Editing a nanobody against a cyclic nucleotide-binding domain-containing protein

The starting design was a 113-residue nanobody, seated across strands and loops of its target, a cyclic nucleotide-binding domain-containing protein. All structures and binding effects here were computed, not measured.

Target sequence: MKLVDFMPNDVKKKLQHNTFSPGEIILYAETENDYVHFLIDGMAEAYIPNSQGGFSTVHIYKPGSFFGEAEQFYSGRKPVEISAMTPCIVDKLHRNDFFDWMKKDFEVTKLIIKEIVHKLILNSEYIEEISQLTVKERFLRCIATHYQLNNIKSLTKEEVAKETKSPVRSINRAIAACTKEGILCYKNRQIHILDKEKLQTYLR

Starting nanobody: QVQLVESGGGLVQPGRSLRLSCAASGYTISGSYSAWYRQAPGKQRELVASISSFDITYYADSVKGRFTISRDNGKNTVYLQMNSLKPEDTAVYYCNVGYKRYWGQGTQVTVSS

Modelled complex:
Amino acid sequence: MKLVDFMPNDVKKKLQHNTFSPGEIILYAETENDYVHFLIDGMAEAYIPNSQGGFSTVHIYKPGSFFGEAEQFYSGRKPVEISAMTPCIVDKLHRNDFFDWMKKDFEVTKLIIKEIVHKLILNSEYIEEISQLTVKERFLRCIATHYQLNNIKSLTKEEVAKETKSPVRSINRAIAACTKEGILCYKNRQIHILDKEKLQTYLR
Amino acid sequence: QVQLVESGGGLVQPGRSLRLSCAASGYTISGSYSAWYRQAPGKQRELVASISSFDITYYADSVKGRFTISRDNGKNTVYLQMNSLKPEDTAVYYCNVGYKRYWGQGTQVTVSS
Repeated sequence: MKLVDFMPNDVKKKLQHNTFSPGEIILYAETENDYVHFLIDGMAEAYIPNSQGGFSTVHIYKPGSFFGEAEQFYSGRKPVEISAMTPCIVDKLHRNDFFDWMKKDFEVTKLIIKEIVHKLILNSEYIEEISQLTVKERFLRCIATHYQLNNIKSLTKEEVAKETKSPVRSINRAIAACTKEGILCYKNRQIHILDKEKLQTYLR
Repeated sequence: QVQLVESGGGLVQPGRSLRLSCAASGYTISGSYSAWYRQAPGKQRELVASISSFDITYYADSVKGRFTISRDNGKNTVYLQMNSLKPEDTAVYYCNVGYKRYWGQGTQVTVSS
């Protein structure tokens, strides 16, 4: 059950109904937003610019999700850009009515907090994945160097972790990613190279 | 600076196929929303097909089952495969990336006997 399922009729009467075609912007980045948006149907994406000229996904919203709430709690905060991935039906509620609803129903307030905490957990997991990509590059350079020196057979995970200044759990994740890509595998406590040419591209 | 270059348009008989391509520079297609729009003379530009950052596709009812949007991240290119073309598909087709932020110049598709 989603937050919109608990909305009483007096709150529903205050909703403004909107529809969006795929590709339309629902919330513009860096603009004033006085509304909390409830996704009734369709899918929407929150995203930010990245350093490679594209965009990085912050969150994917499904029916029953809400967004635009952060700037209602935090003075001066502006939304990230959110756009329709599919045809969307979005109902919006003015911040005053949203806060009034929260004041009147603490169980609803707990559900809203739970959703905000869930979004925080997802963002934390994403940050960890990004840091692992950096570790993966250092790992591959380390492996390529030891392969070129013909001493890969004696190389332990612990030595790789120390050399790359990364925890062993991060090295385990790098091994898994590189195995999925077909570059190497780990068997019988040894690293085995599967794609010598691709590995050697990481030498400097 | 973002540049989008469409190609693959032309004159074709009804029932035939065309494949439109949109090569991007200065913008990464991988993990990004991309779309094809079209505009017939005297009409407003309409969404034809879109593909999300997670490969979720959407098609206008008028093209479902006939058109396929895809992308090749290695070539930084978005495609529109248009099969079973009809005269009503005649339009200028525009590549769009970044949720209405970047547009190509358009490529003409004309379907006539």

Numbering is sequential along each chain, not by an antibody scheme. The binder's CDR1 met target Gln52 and Gly54 through Thr28 and Tyr27, while Tyr33 hydrogen-bonded to the backbone of target Pro22 and Gly23. CDR2 covered a largely nonpolar target surface including Pro22, Met43, Ile60, Met85 and Pro87. In CDR3, Tyr99 and Arg101 reached the target's aromatic Tyr47 and Phe55 and acidic Glu45 and Glu81. Each round edited the best binder so far, the incumbent.

Round 1. The Tyr99→Asn variant, set against the incumbent, was a far weaker predicted binder. Tyrosine had lain against target Gly23, Tyr47 and Ser83 and hydrogen-bonded to Glu45. The variant could not be placed reliably, perhaps because asparagine is too short to span those residues.

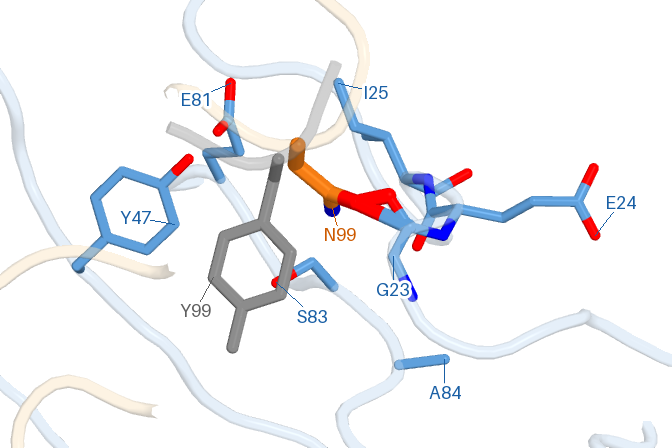
Tyr99→Asn, with the old side chain gray, the new one orange, and target residues including Gly23, Tyr47 and Ser83 blue. Here and below, any dashes link polar atoms that lie close in one sampled model; the discussion ignores those that don't recur across predictions.

Round 2. The computed verdict on Ser52→Glu was much worsened binding. Serine had rested against target Met85, and no dependable pose emerged with glutamate. A longer, charged side chain probably fitted poorly beside the methionine.

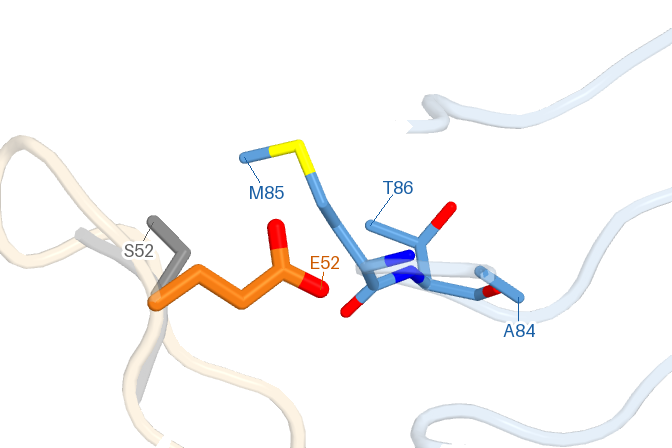
Ser52→Glu laid onto the earlier pose, beside target Ala84, Met85 and Thr86.

Round 3. The binder carrying Phe54→Leu outperformed the incumbent in predicted binding. Phenylalanine had touched target Thr57 and Ile60, whereas leucine touched Ile60 and Met85. Its branched aliphatic shape may have suited that hydrophobic pair better. The edit was carried forward.

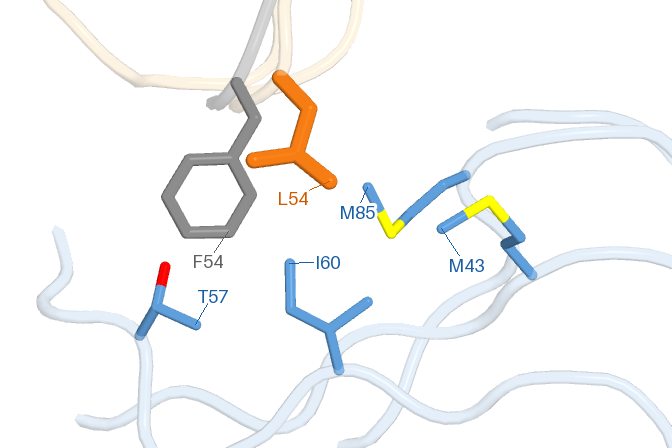
Phe54→Leu with target Met43, Thr57, Ile60 and Met85.

Round 4. Against the target, the Tyr99→Arg variant was predicted to perform far worse than the incumbent. The edit removed the ring adjoining target Tyr47. Arginine could in principle pair with target Glu45, but no trustworthy arrangement emerged in this background.

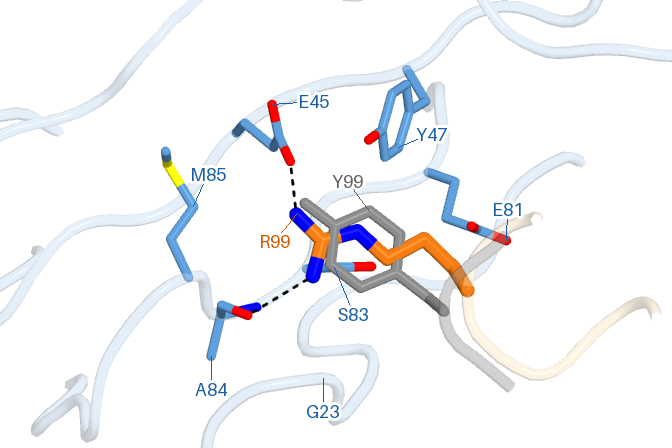
Tyr99→Arg with target Glu45, Tyr47, Glu81 and Ser83.

Round 5. Ser50→Lys was computed to be strongly unfavorable. Serine had only grazed target Pro22, and the variant's placement was uncertain. With so little contact to lose, the likelier problem was lysine's bulk or charge.

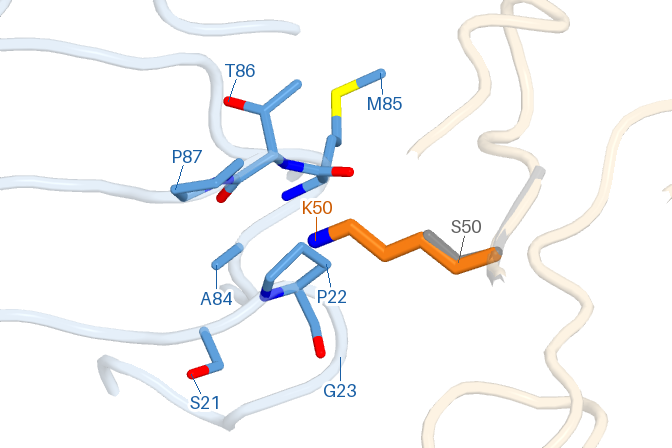
Ser50→Lys laid onto the earlier pose, near target Pro22, Met85 and Pro87.

Round 6. The Ser53→Phe variant was a far weaker predicted binder than the incumbent. Serine had hydrogen-bonded to target Glu45. Phenylalanine cannot supply that bond and needs much more room, either of which might explain why no convincing complex resulted.

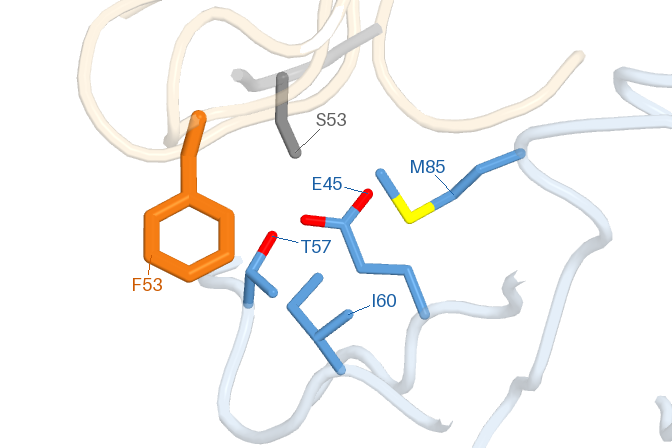
Ser53→Phe with target Glu45, Thr57, Ile60 and Met85.

Round 7. For Ser52→Ala, the verdict was improved predicted binding. Alanine kept the contact with target Met85, and shedding the hydroxyl plausibly suited that nonpolar neighbor. Elsewhere, binder Ser32 gained a hydrogen bond to the backbone of target Phe55, binder Ile56 met target Met85, and binder Tyr99 settled against target Glu45. Binder Tyr33 lost its hydrogen bonds to the target backbone, and Leu54 left target Met85. The edit joined Leu54 in the incumbent.

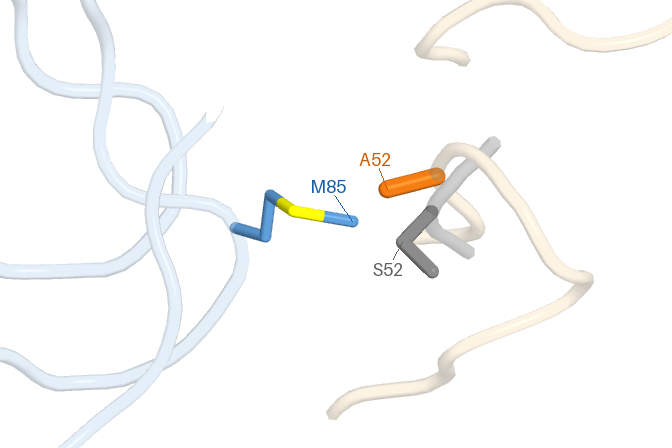
Ser52→Ala beside target Met85.

Round 8. The Tyr99→Met variant was modelled as performing far worse than the incumbent. Methionine still touched target Tyr47, but lost Gly23, Ser83 and Glu45, including the hydrogen bond. Hydrophobic contact alone was apparently insufficient.

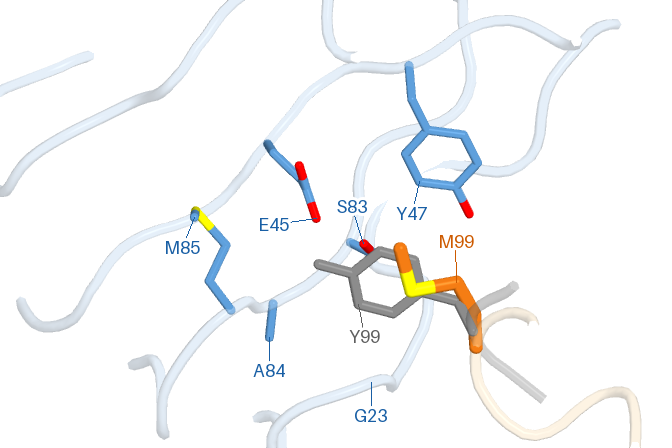
Tyr99→Met with target Gly23, Glu45, Tyr47 and Ser83.

Round 9. Carrying Tyr99→Arg, now alongside Ala52, the binder roughly matched the incumbent in predicted binding. Arginine formed a salt bridge with target Glu45, lay against Tyr47 and hydrogen-bonded to Ser83, which may have compensated for losing the ring. Binder Thr28 also gained packing against target Gln52. Only Ser52→Ala separated this variant from that of round 4, so tolerance of arginine depended on the background. Tyr99 stayed.

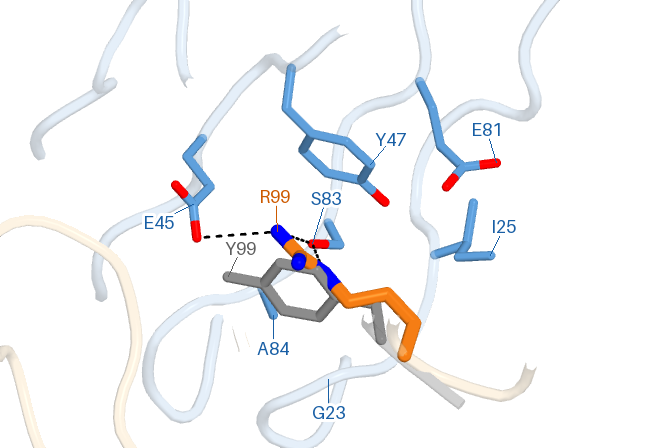
Tyr99→Arg with target Ile25, Glu45, Tyr47 and Ser83.

Round 10. Arg101→Phe was strongly unfavorable for predicted binding. Arginine had leaned on target Phe55 and formed a salt bridge with Glu81. A phenyl ring cannot pair with an acid, and the lack of a reliable pose suggested that this pairing mattered.

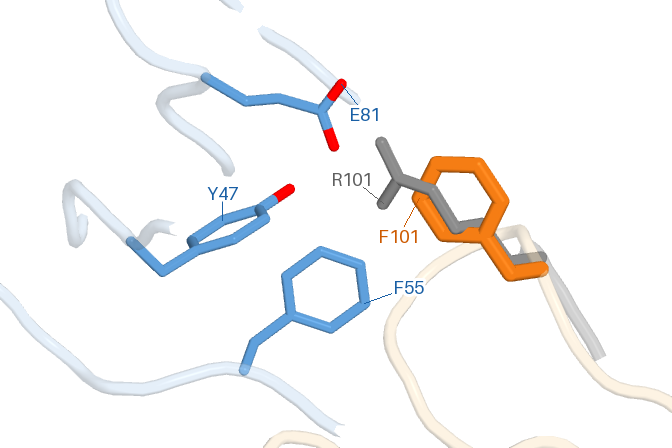
Arg101→Phe laid onto the earlier pose, with target Tyr47, Phe55 and Glu81.

Round 11. The Ser32→Ala variant, set against the incumbent, was a roughly equivalent predicted binder. The hydrogen bond to the backbone of target Phe55 disappeared, as did the contact between binder Ile56 and target Met85. Neither seemed essential, but the edit was not kept.

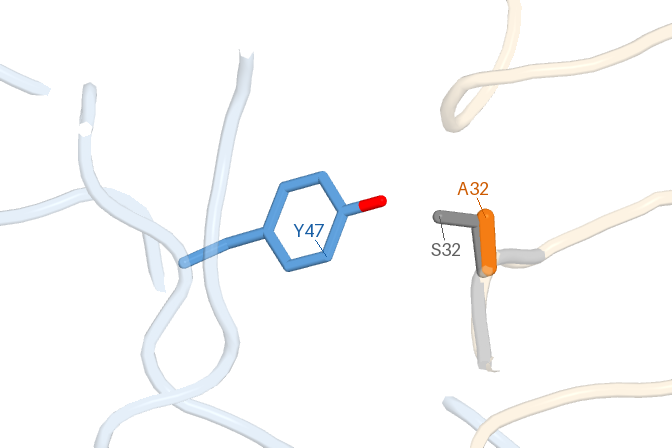
Ser32→Ala near target Tyr47, with the old binder laid onto the new pose.

Round 12. With Lys100→Gly, computed binding held steady. Lysine had by then only brushed target Gly23 and Glu24, and glycine made no lasting contact. Binder Tyr27 and the backbone of binder Tyr33 gained hydrogen bonds to target Tyr47, while Tyr27 left target Gly53. Either lysine contributed little or these shifts offset its loss. Lys100 remained.

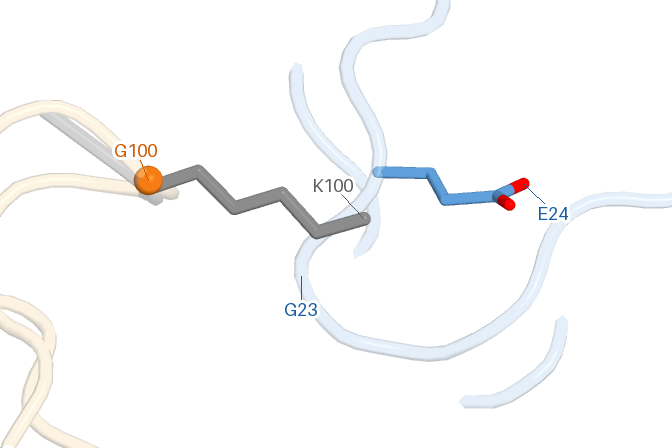
Lys100→Gly beside target Gly23 and Glu24.

Round 13. The binder carrying Tyr33→Gln outperformed the incumbent in predicted binding. Tyrosine had rested on target Gly23, which glutamine scarcely reached. Binder Tyr99 exchanged contact with target Gly23 for Phe55, binder Tyr27 left target Gly53, and binder Ser32 lost its hydrogen bond to target Phe55. The smaller residue may have let the loops reseat, though the contacts did not clearly explain the gain. Gln33 was carried forward.

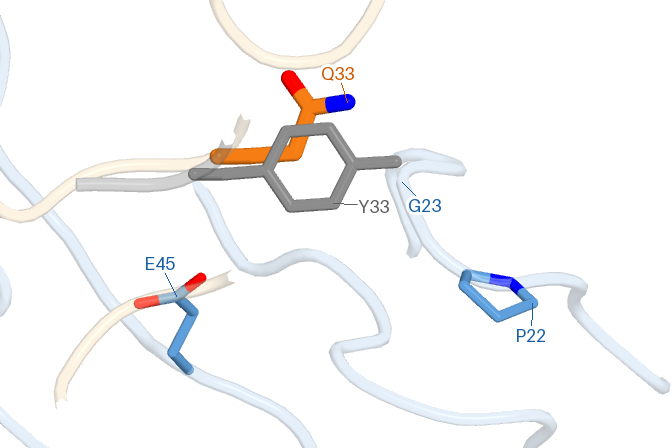
Tyr33→Gln with target Pro22, Gly23 and Glu45.

Round 14. The Ser32→Asn variant was predicted to perform worse than the incumbent. Serine had only skimmed target Phe55, whereas asparagine hydrogen-bonded to its backbone. Binder Tyr27 regained target Gly53, and binder Tyr99 returned to target Gly23 while losing its packing against Glu45 and Phe55. The new bond may have come at the cost of a better seat for Tyr99.

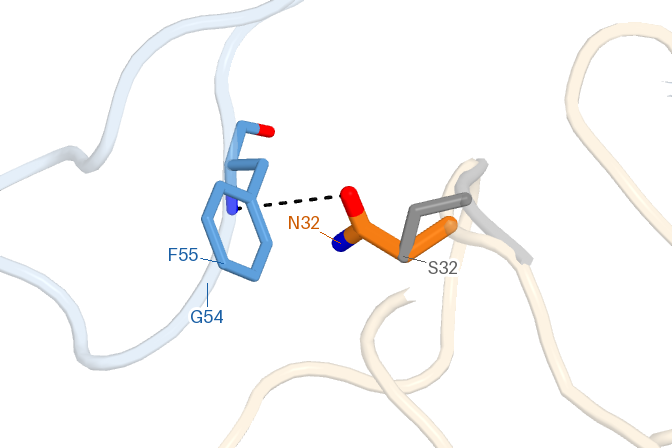
Ser32→Asn near target Gly54 and Phe55, with the old binder laid onto the new pose.

Round 15. Tyr58→Met was computed to be strongly unfavorable. Tyrosine had lain against target Pro22 and Pro87, and the variant had no well-defined placement. Aromatic rings stack well on prolines, and flexible methionine probably could not replace that flat face.

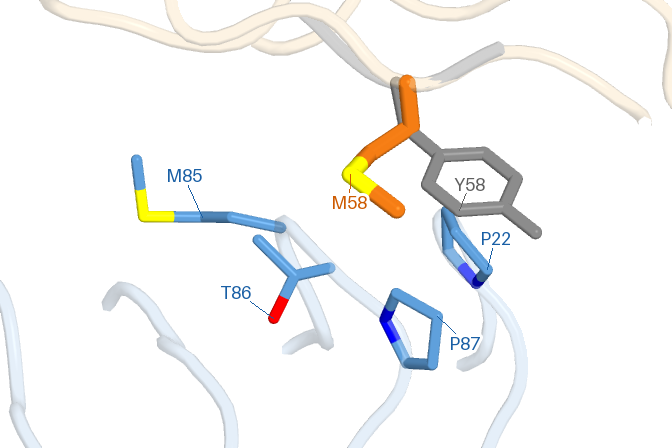
Tyr58→Met with target Pro22, Met85, Thr86 and Pro87.

Round 16. The Tyr99→Asn variant, made from the current incumbent, was again a far weaker predicted binder. Tyrosine had been touching target Glu45, Tyr47, Phe55 and Ser83. As in round 1, asparagine yielded no credible pose, consistent with insufficient reach.

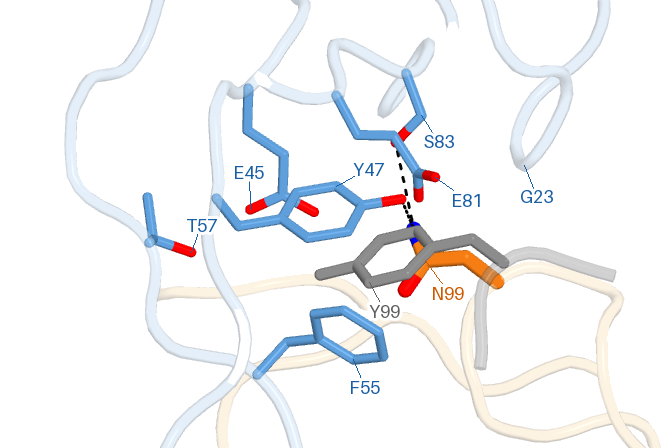
Tyr99→Asn with target Glu45, Tyr47, Phe55 and Ser83.

Round 17. The verdict on Leu54→Ala was steady predicted binding. Leucine's contact with target Ile60 dwindled to a light touch. This suggested that the gain in round 3 owed more to removing phenylalanine than to leucine's own packing. Leu54 stayed.

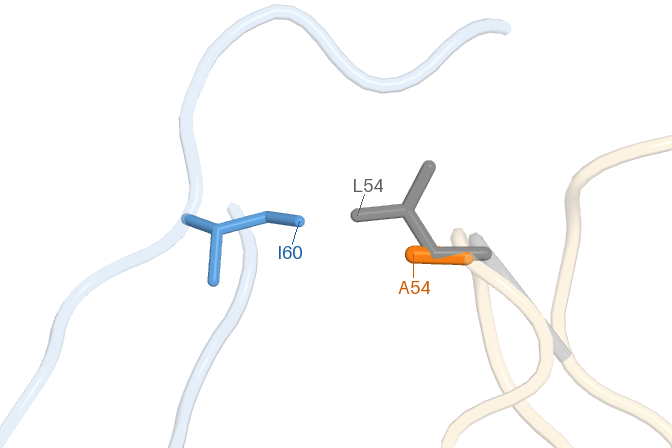
Leu54→Ala beside target Ile60.

Round 18. The binder carrying Thr28→Asp about matched the incumbent in modelled binding. Threonine had hydrogen-bonded to the backbone of target Gln52 and, through its own backbone, to that of Gly53. Aspartate simply rested against Gln52, so those bonds appeared dispensable. The edit was not kept.

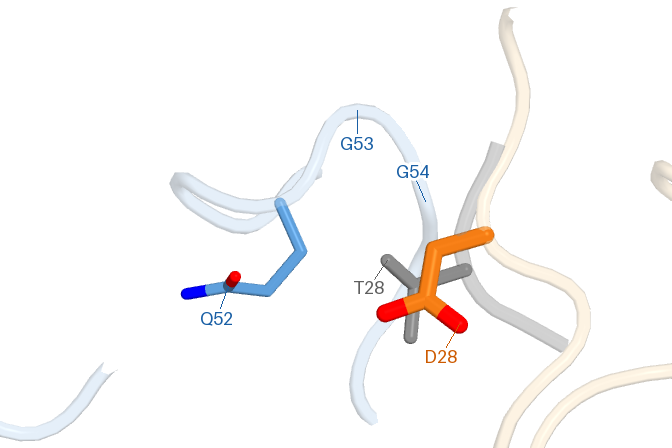
Thr28→Asp with target Gln52, Gly53 and Gly54.

The best design overall came from round 13 and carried Tyr33→Gln, Ser52→Ala and Phe54→Leu. Its predicted binding was far better than the starting design's, with moderate confidence in the modelled interface.

Final nanobody: QVQLVESGGGLVQPGRSLRLSCAASGYTISGSQSAWYRQAPGKQRELVASIASLDITYYADSVKGRFTISRDNGKNTVYLQMNSLKPEDTAVYYCNVGYKRYWGQGTQVTVSS

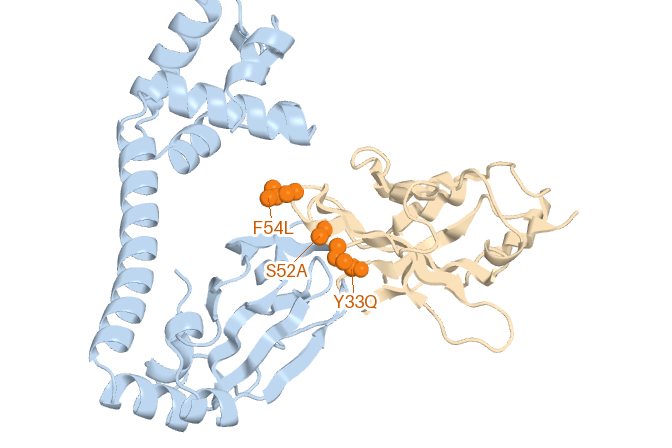
The final complex, with the target pale blue, the binder pale orange, and the side chains of Gln33, Ala52 and Leu54 as orange spheres.

The predictions favored an interface carried by binder CDR2 and CDR3. Position 99 appeared to need reach and a polar tip to engage target Glu45, Tyr47 and Ser83 together. Tyrosine served, arginine matched it only once Ala52 was present, and asparagine and methionine fell far short. Single substitutions also pointed to a positive charge at 101 for target Glu81, an aromatic ring at 58 for target Pro22 and Pro87, and a small hydrogen-bond donor at 53 for target Glu45.

Around these anchors, the predictions favored modest size: alanine at 52 against target Met85, leucine or alanine at 54 near target Ile60, and glutamine over tyrosine at 33. They disfavored long charged side chains at 50 and 52, phenylalanine at 53, and asparagine at 32 despite its added hydrogen bond. Asp28, Ala32 and Gly100 were each tolerated in the binder without predicted gain.